The target is a LuxR family bacterial regulatory protein from Clostridium, possibly a single domain of it.

Target sequence: MKENKELFWDATIEDVKRGFTEDEDSYKCIICEEDFTKGRIYEIDNMLFDAKKATEIHIGKKHGSTLEYLLNMNTSFTGLTEVQRELLLLISSGLSDKDIAKKLGVANSTIRNHRYKLREKEKQARMFLAIMELLSNGTNK

Starting nanobody, numbered sequentially along the chain: EVQLVESGGGVVQPGGSLRLSCVASRIDYVLPLVAWYRQTPGNQRDWLATIFGSGLTIYADSVKGRFTVSRDNAKNTVYLQMNSLRPEDTALYYCRDVLNDYWGQGTLVTVSS

All structures and effects described here come from computational prediction, not measurement.

## Design 1

Problem: True or false: L33S/T50N/L56W would cost the binder some predicted binding.

Solution: True, predicted binding is lost, and no reliable pose emerges. In the starting design, our first incumbent, CDR1's Leu33 rests against target Ser92, while CDR2's Thr50 packs against target Ser93 and hydrogen-bonds to its backbone. Binder Leu56 has no stable contact. Disturbing the grip on these helical serines may be the cost.

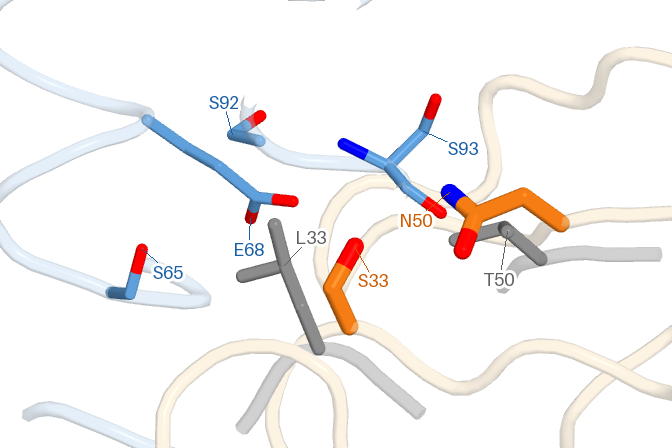
L33S/T50N near target Ser92 and Ser93, with old side chains in gray, new ones in orange and target residues in blue. Only one of the repeated predictions is pictured each time, with dashes for its possible hydrogen bonds; the text follows the consensus of the predictions, so the two can differ.

## Design 2

Problem: Is P32G/V34A/G53Y a neutral change as far as binding goes?

Solution: No, it is predicted to be detrimental, leaving the pose uncertain. In the incumbent, CDR2's Gly53 hydrogen-bonds through its backbone to target Glu68, and a tyrosine may crowd that spot. CDR1's Pro32 and Val34 lack steady target contacts but could help shape their loop.

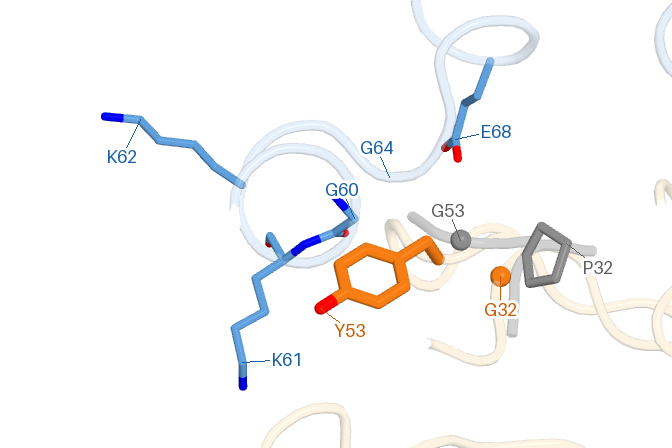
G53Y/P32G near target Gly60, Lys61, Gly64 and Glu68.

## Design 3

Problem: L33I/S54T: keep or toss, binding-wise?

Solution: Keep; predicted binding improves greatly, and this becomes the incumbent. Binder Ile33 retains leucine's contact with target Ser92 and also reaches Glu68. In CDR2, Thr54 preserves serine's backbone and side-chain hydrogen bonds to target Glu68 and now packs against it too. Binder Phe52 gains contact with target Ser92. The two β-branched side chains plausibly fill space without sacrificing existing bonds, though their shares cannot be separated.

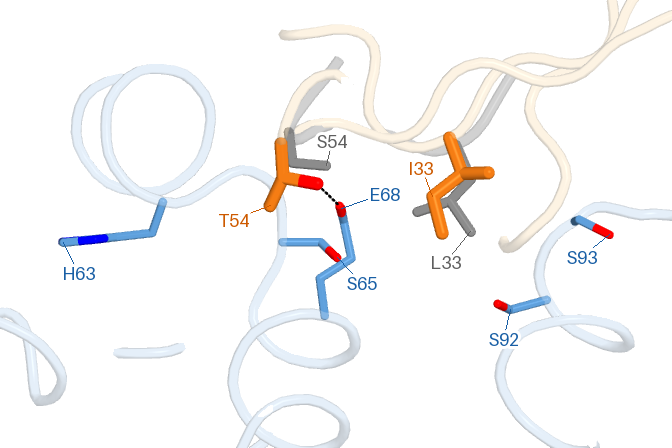
L33I/S54T beside target Glu68, Ser92 and Ser93.

## Design 4

Problem: How would R26D/G53K/T54L change the binder's engagement with the target?

Solution: It sharply weakens predicted engagement, with no dependable pose. CDR1's Arg26 sits near the like-charged target Lys53, so aspartate looks attractive there. However, the other replacements alter both CDR2 residues bonded to target Glu68, and leucine has no hydroxyl to offer. That may outweigh any relief of repulsion.

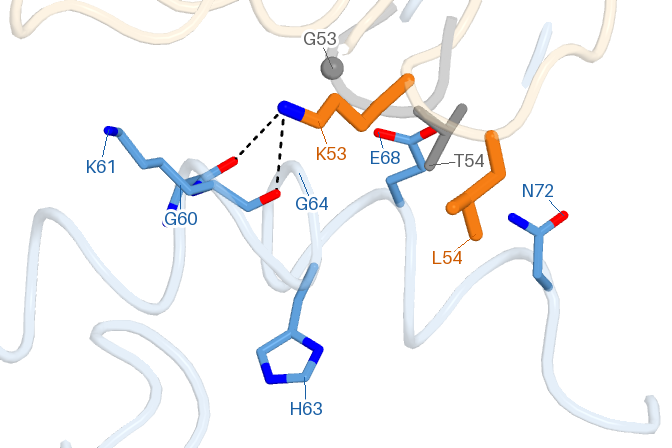
G53K/T54L near target His63, Gly64, Glu68 and Asn72.

## Design 5

Problem: In your view, is R26K/T50N a gain or a loss for binding?

Solution: Seemingly a large loss in predicted binding, and the model cannot place the binder confidently. Lysine preserves the positive charge near target Lys53. Asparagine, though polar, lacks the branched shape and hydroxyl that binder Thr50 presents to target Ser93. T50N is the likelier culprit, but it is not tested alone.

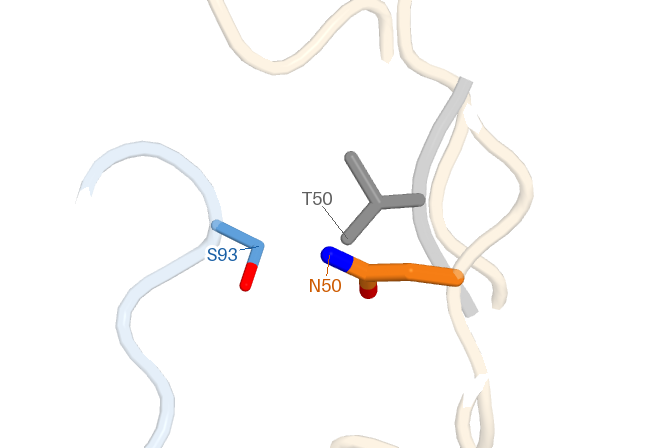
T50N beside target Ser93.

## Design 6

Problem: True or false: F52Y/T54S/V98G would cost the binder some predicted binding.

Solution: True, predicted binding drops. Binder Phe52 lies against target Glu68, Leu89, Ser92 and Ser93; tyrosine adds a hydrogen bond to the Leu89 backbone but leaves both serines. Binder Ser54 keeps its bonds to target Glu68 without threonine's packing. In CDR3, Val98 covers target Ser93 and Gly94, whereas glycine only grazes Ser92. Binder Ile58 also loses target Ser93. The added bond apparently cannot repay the lost packing.

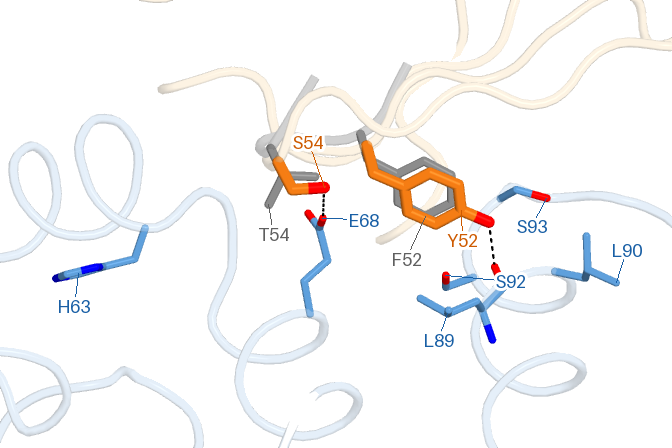
F52Y/T54S near target Glu68, Leu89, Ser92 and Ser93.

## Design 7

Problem: Is V30T/T50L/G53I neutral for binding?

Solution: No, it is predicted to be highly detrimental, and no convincing pose forms. Threonine puts a polar group where CDR1's Val30 meets target Ile57 and Gly60. Leucine removes the hydroxyl facing target Ser93, and isoleucine adds bulk near target Glu68. Any of these could contribute.

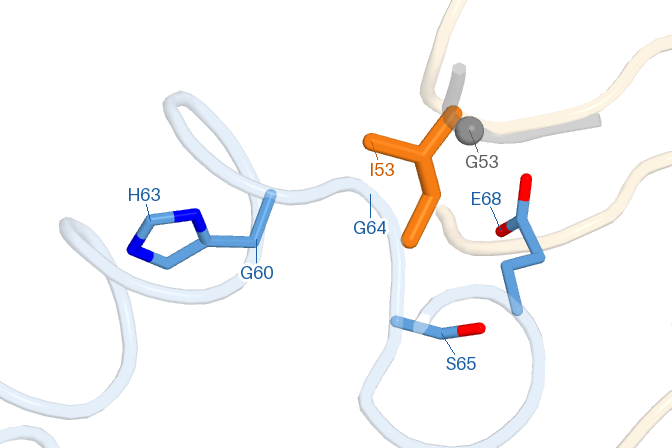
G53I laid onto the incumbent's pose, near target His63, Gly64 and Glu68.

## Design 8

Problem: V30A/G53F/T54I: keep or toss?

Solution: Toss; predicted binding worsens. Binder Phe53 keeps the backbone bond to target Glu68 and spreads across Lys61 through Gly64, so a ring can fit here. But binder Ile54 gives up threonine's bonds, merely brushing target Glu68 and Asn72. Binder Ala30 trades target Ile57 for Lys61, leaving binder Asp28 to pick up Ile57. Binder Ile58 and Leu99 lose their packing as well. The new surface seems a poor exchange for these losses.

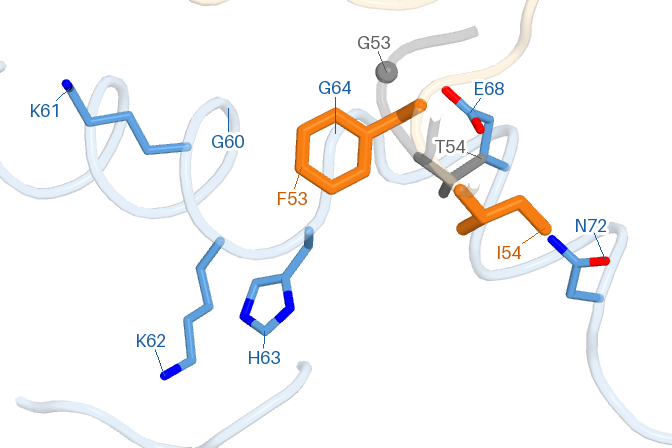
G53F/T54I near target Lys61, Gly64, Glu68 and Asn72.

## Design 9

Problem: How would F52Q/Y59F/V98T change engagement with the target?

Solution: It strengthens predicted engagement, and this is the new incumbent. Binder Gln52 exchanges phenylalanine's broad packing for a hydrogen bond to target Ser93. Thr98, similar to valine in shape, still meets target Gly94 and now bonds to the Ser92 backbone. CDR2's Phe59 forms a backbone bond to target Lys103, which tyrosine only grazed, and framework Trp47 gains target Asp99.

Binder Thr54 loses its side-chain bond to target Glu68, and binder Ile58 and Leu99 lose packing. On balance, polar partners seem to suit the serines at this helix end, although no replacement earns sole credit.

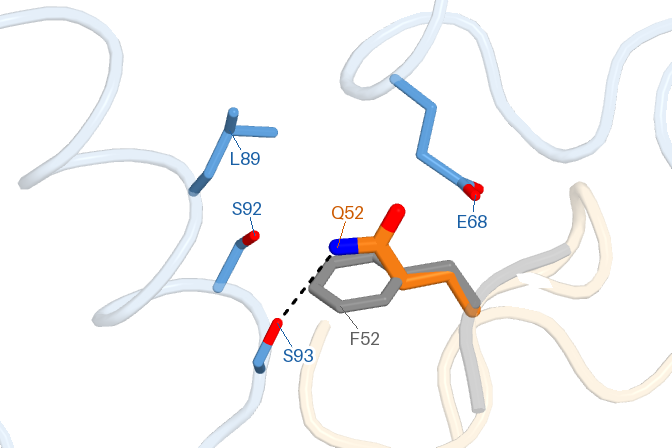
F52Q near target Glu68, Leu89, Ser92 and Ser93.

## Design 10

Problem: Would you call G53Y/F59Y a gain or a loss for binding?

Solution: A heavy loss, by the prediction. Binder Tyr53 packs against target Lys61 and Gly64 and bonds to the Lys61 backbone, but the bond to Glu68 disappears. Binder Thr54 also lets go of Glu68, and Gln52 loses its bond to target Ser93. Binder Tyr59 keeps the bond to target Lys103. The ring at 53 may be levering CDR2 off its anchors.

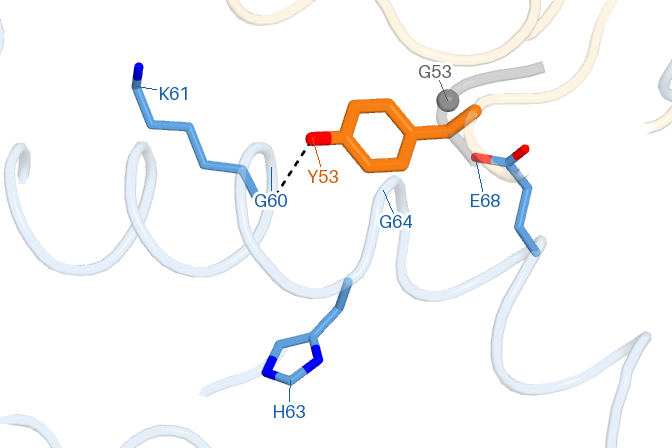
G53Y near target Lys61, Gly64 and Glu68.

## Design 11

Problem: True or false: D28N/T50V/T54E would cost the binder some predicted binding.

Solution: True, much predicted binding is lost, along with any trustworthy pose. CDR1's Asp28 packs against target Phe49 and Lys53 and forms a salt bridge with the lysine, which neutral asparagine cannot. Binder Val50 mimics threonine without its hydroxyl, and Glu54 would bring a negative charge to target Glu68. All are plausible liabilities.

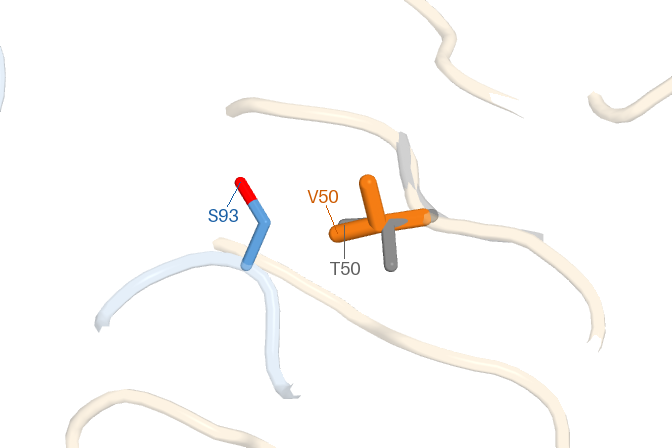
T50V laid onto the incumbent's pose, beside target Ser93.

## Design 12

Problem: Is V30T/F59Y/R96S a neutral change for binding?

Solution: No, it is expected to be very detrimental. Binder Thr30 keeps target Gly60 but loses valine's hydrophobic contact with Ile57. Binder Tyr59 still bonds to target Lys103. CDR3's Arg96 only skims target Gly94, and serine makes no lasting contact. These modest shifts do not fully explain so large a drop.

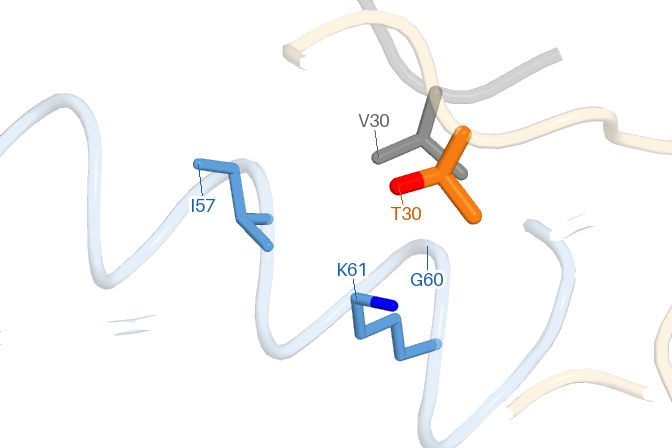
V30T beside target Ile57, Gly60 and Lys61.

## Design 13

Problem: F59Y/T98N: keep or toss, binding-wise?

Solution: Toss; predicted binding worsens greatly. Binder Asn98 bonds to the backbones of target Ser92 and Ser93, and binder Leu99 regains target Leu67. Yet threonine's packing against target Gly94 is gone, and binder Tyr59 loses the bond to target Lys103. A close fit at 98 may matter more than extra bonding, though F59Y could share the blame.

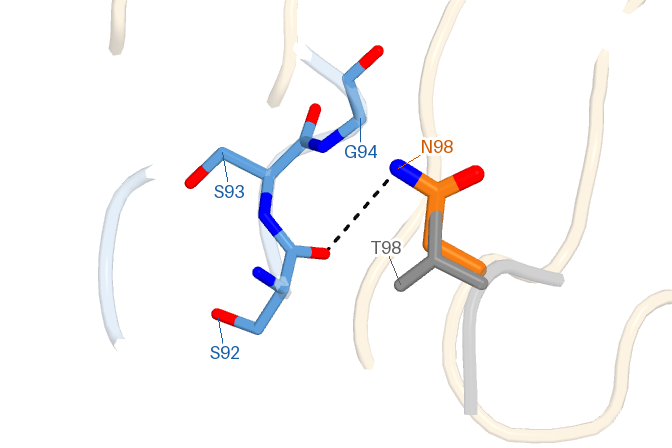
T98N beside target Ser92, Ser93 and Gly94.

## Design 14

Problem: How would R96Y/T98V change engagement with the target?

Solution: It markedly weakens predicted engagement. Binder Val98 still packs against target Gly94 but has no hydroxyl for the Ser92 backbone. Binder Tyr96 loses arginine's slight touch on Gly94, and Phe59 loses its bond to target Lys103. Together with Design 13, this suggests that position 98 needs both shape and polarity.

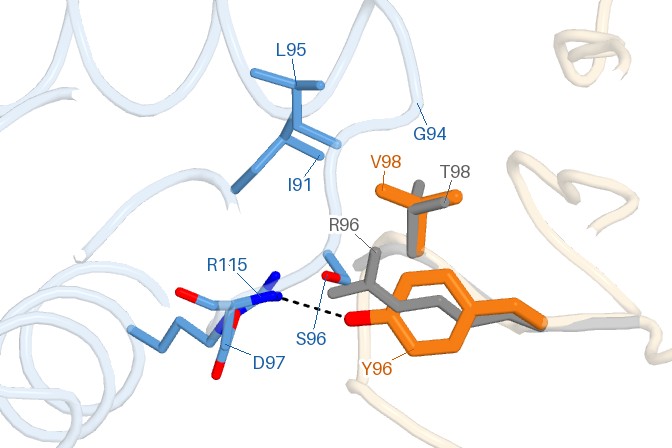
T98V/R96Y near target Gly94, Leu95 and Arg115, with the incumbent laid onto the new pose.

## Design 15

Problem: In your view, is I27L/D28Y a gain or a loss for binding?

Solution: Seemingly neither; the prediction is about even, so the incumbent stays. In CDR1, Leu27 rests on the target's strand residue Met47 as isoleucine does. Binder Tyr28 keeps aspartate's contacts with target Phe49 and Lys53 but forfeits the salt bridge. That bridge appears dispensable here, perhaps because the ring's packing compensates.

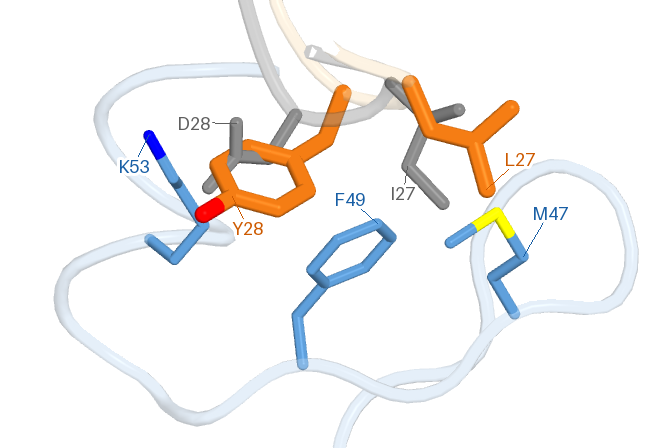
D28Y/I27L beside target Met47, Phe49 and Lys53.

## Design 16

Problem: True or false: D28W/V30L/T98H would cost the binder some predicted binding.

Solution: True, predicted binding falls steeply, and the pose is unresolved. All three side chains grow: tryptophan where the binder meets target Phe49 and Lys53, leucine at Ile57 and Gly60, and histidine at Ser92 and Gly94. Since tyrosine is tolerated at 28, crowding at the other two sites is a reasonable suspicion.

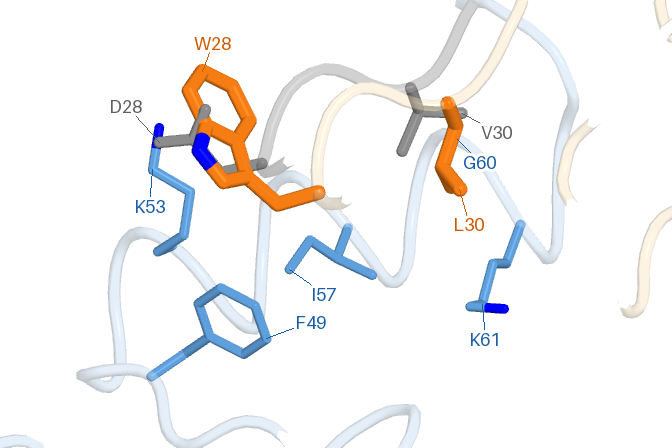
D28W/V30L near target Phe49, Lys53, Ile57 and Gly60.

## Design 17

Problem: Is A35Y/G53Y neutral as far as binding goes?

Solution: No, it is predicted to be severely detrimental, with no settled pose. CDR1's Ala35 lightly touches target Ser93, and binder Gly53 bonds to target Glu68. Large rings at both small positions may keep the surfaces from closing together.

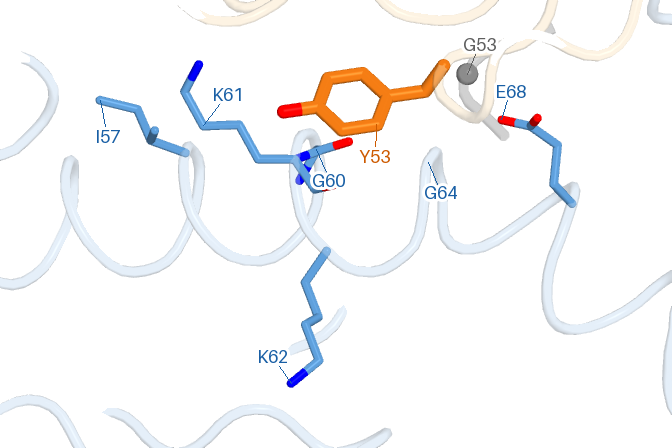
G53Y laid onto the incumbent's pose, near target Lys61, Gly64 and Glu68.

## The final design

Design 9 is the best overall, carrying L33I/S54T and F52Q/Y59F/V98T. Its modelled interface is confident, and its predicted binding is far better than the start's.

Final sequence: EVQLVESGGGVVQPGGSLRLSCVASRIDYVLPIVAWYRQTPGNQRDWLATIQGTGLTIFADSVKGRFTVSRDNAKNTVYLQMNSLRPEDTALYYCRDTLNDYWGQGTLVTVSS

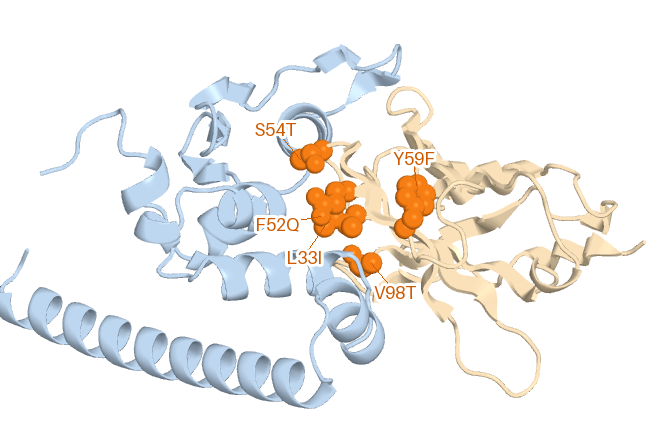
The final complex, with the target pale blue, the binder pale orange and side chains that differ from the start as orange spheres.

## What this target wants

The predictions favor compact polar side chains around target Ser92, Ser93 and Gly94: binder Thr50, Gln52 and Thr98, supported by framework Tyr37 bonding to the Gly94 backbone. At target Glu68, they favor binder Gly53 and Thr54 making backbone hydrogen bonds, with Ile33 packed between Glu68 and Ser92.

Around this core, the favored binder has Val30 against target Ile57, Trp47 against Leu95 and Asp99, and Phe59 bonding through its backbone to Lys103. Binder positions 27 and 28 are more forgiving, accepting leucine and tyrosine together.

The predictions disfavor designs that enlarge Gly53, replace Thr50 or Val30, put hydrophobic or acidic residues at 54, or exchange Thr98 or Phe59 once they are in place. Because replacements always come in groups, these preferences are inferences, and they point toward small additions that preserve the existing fit.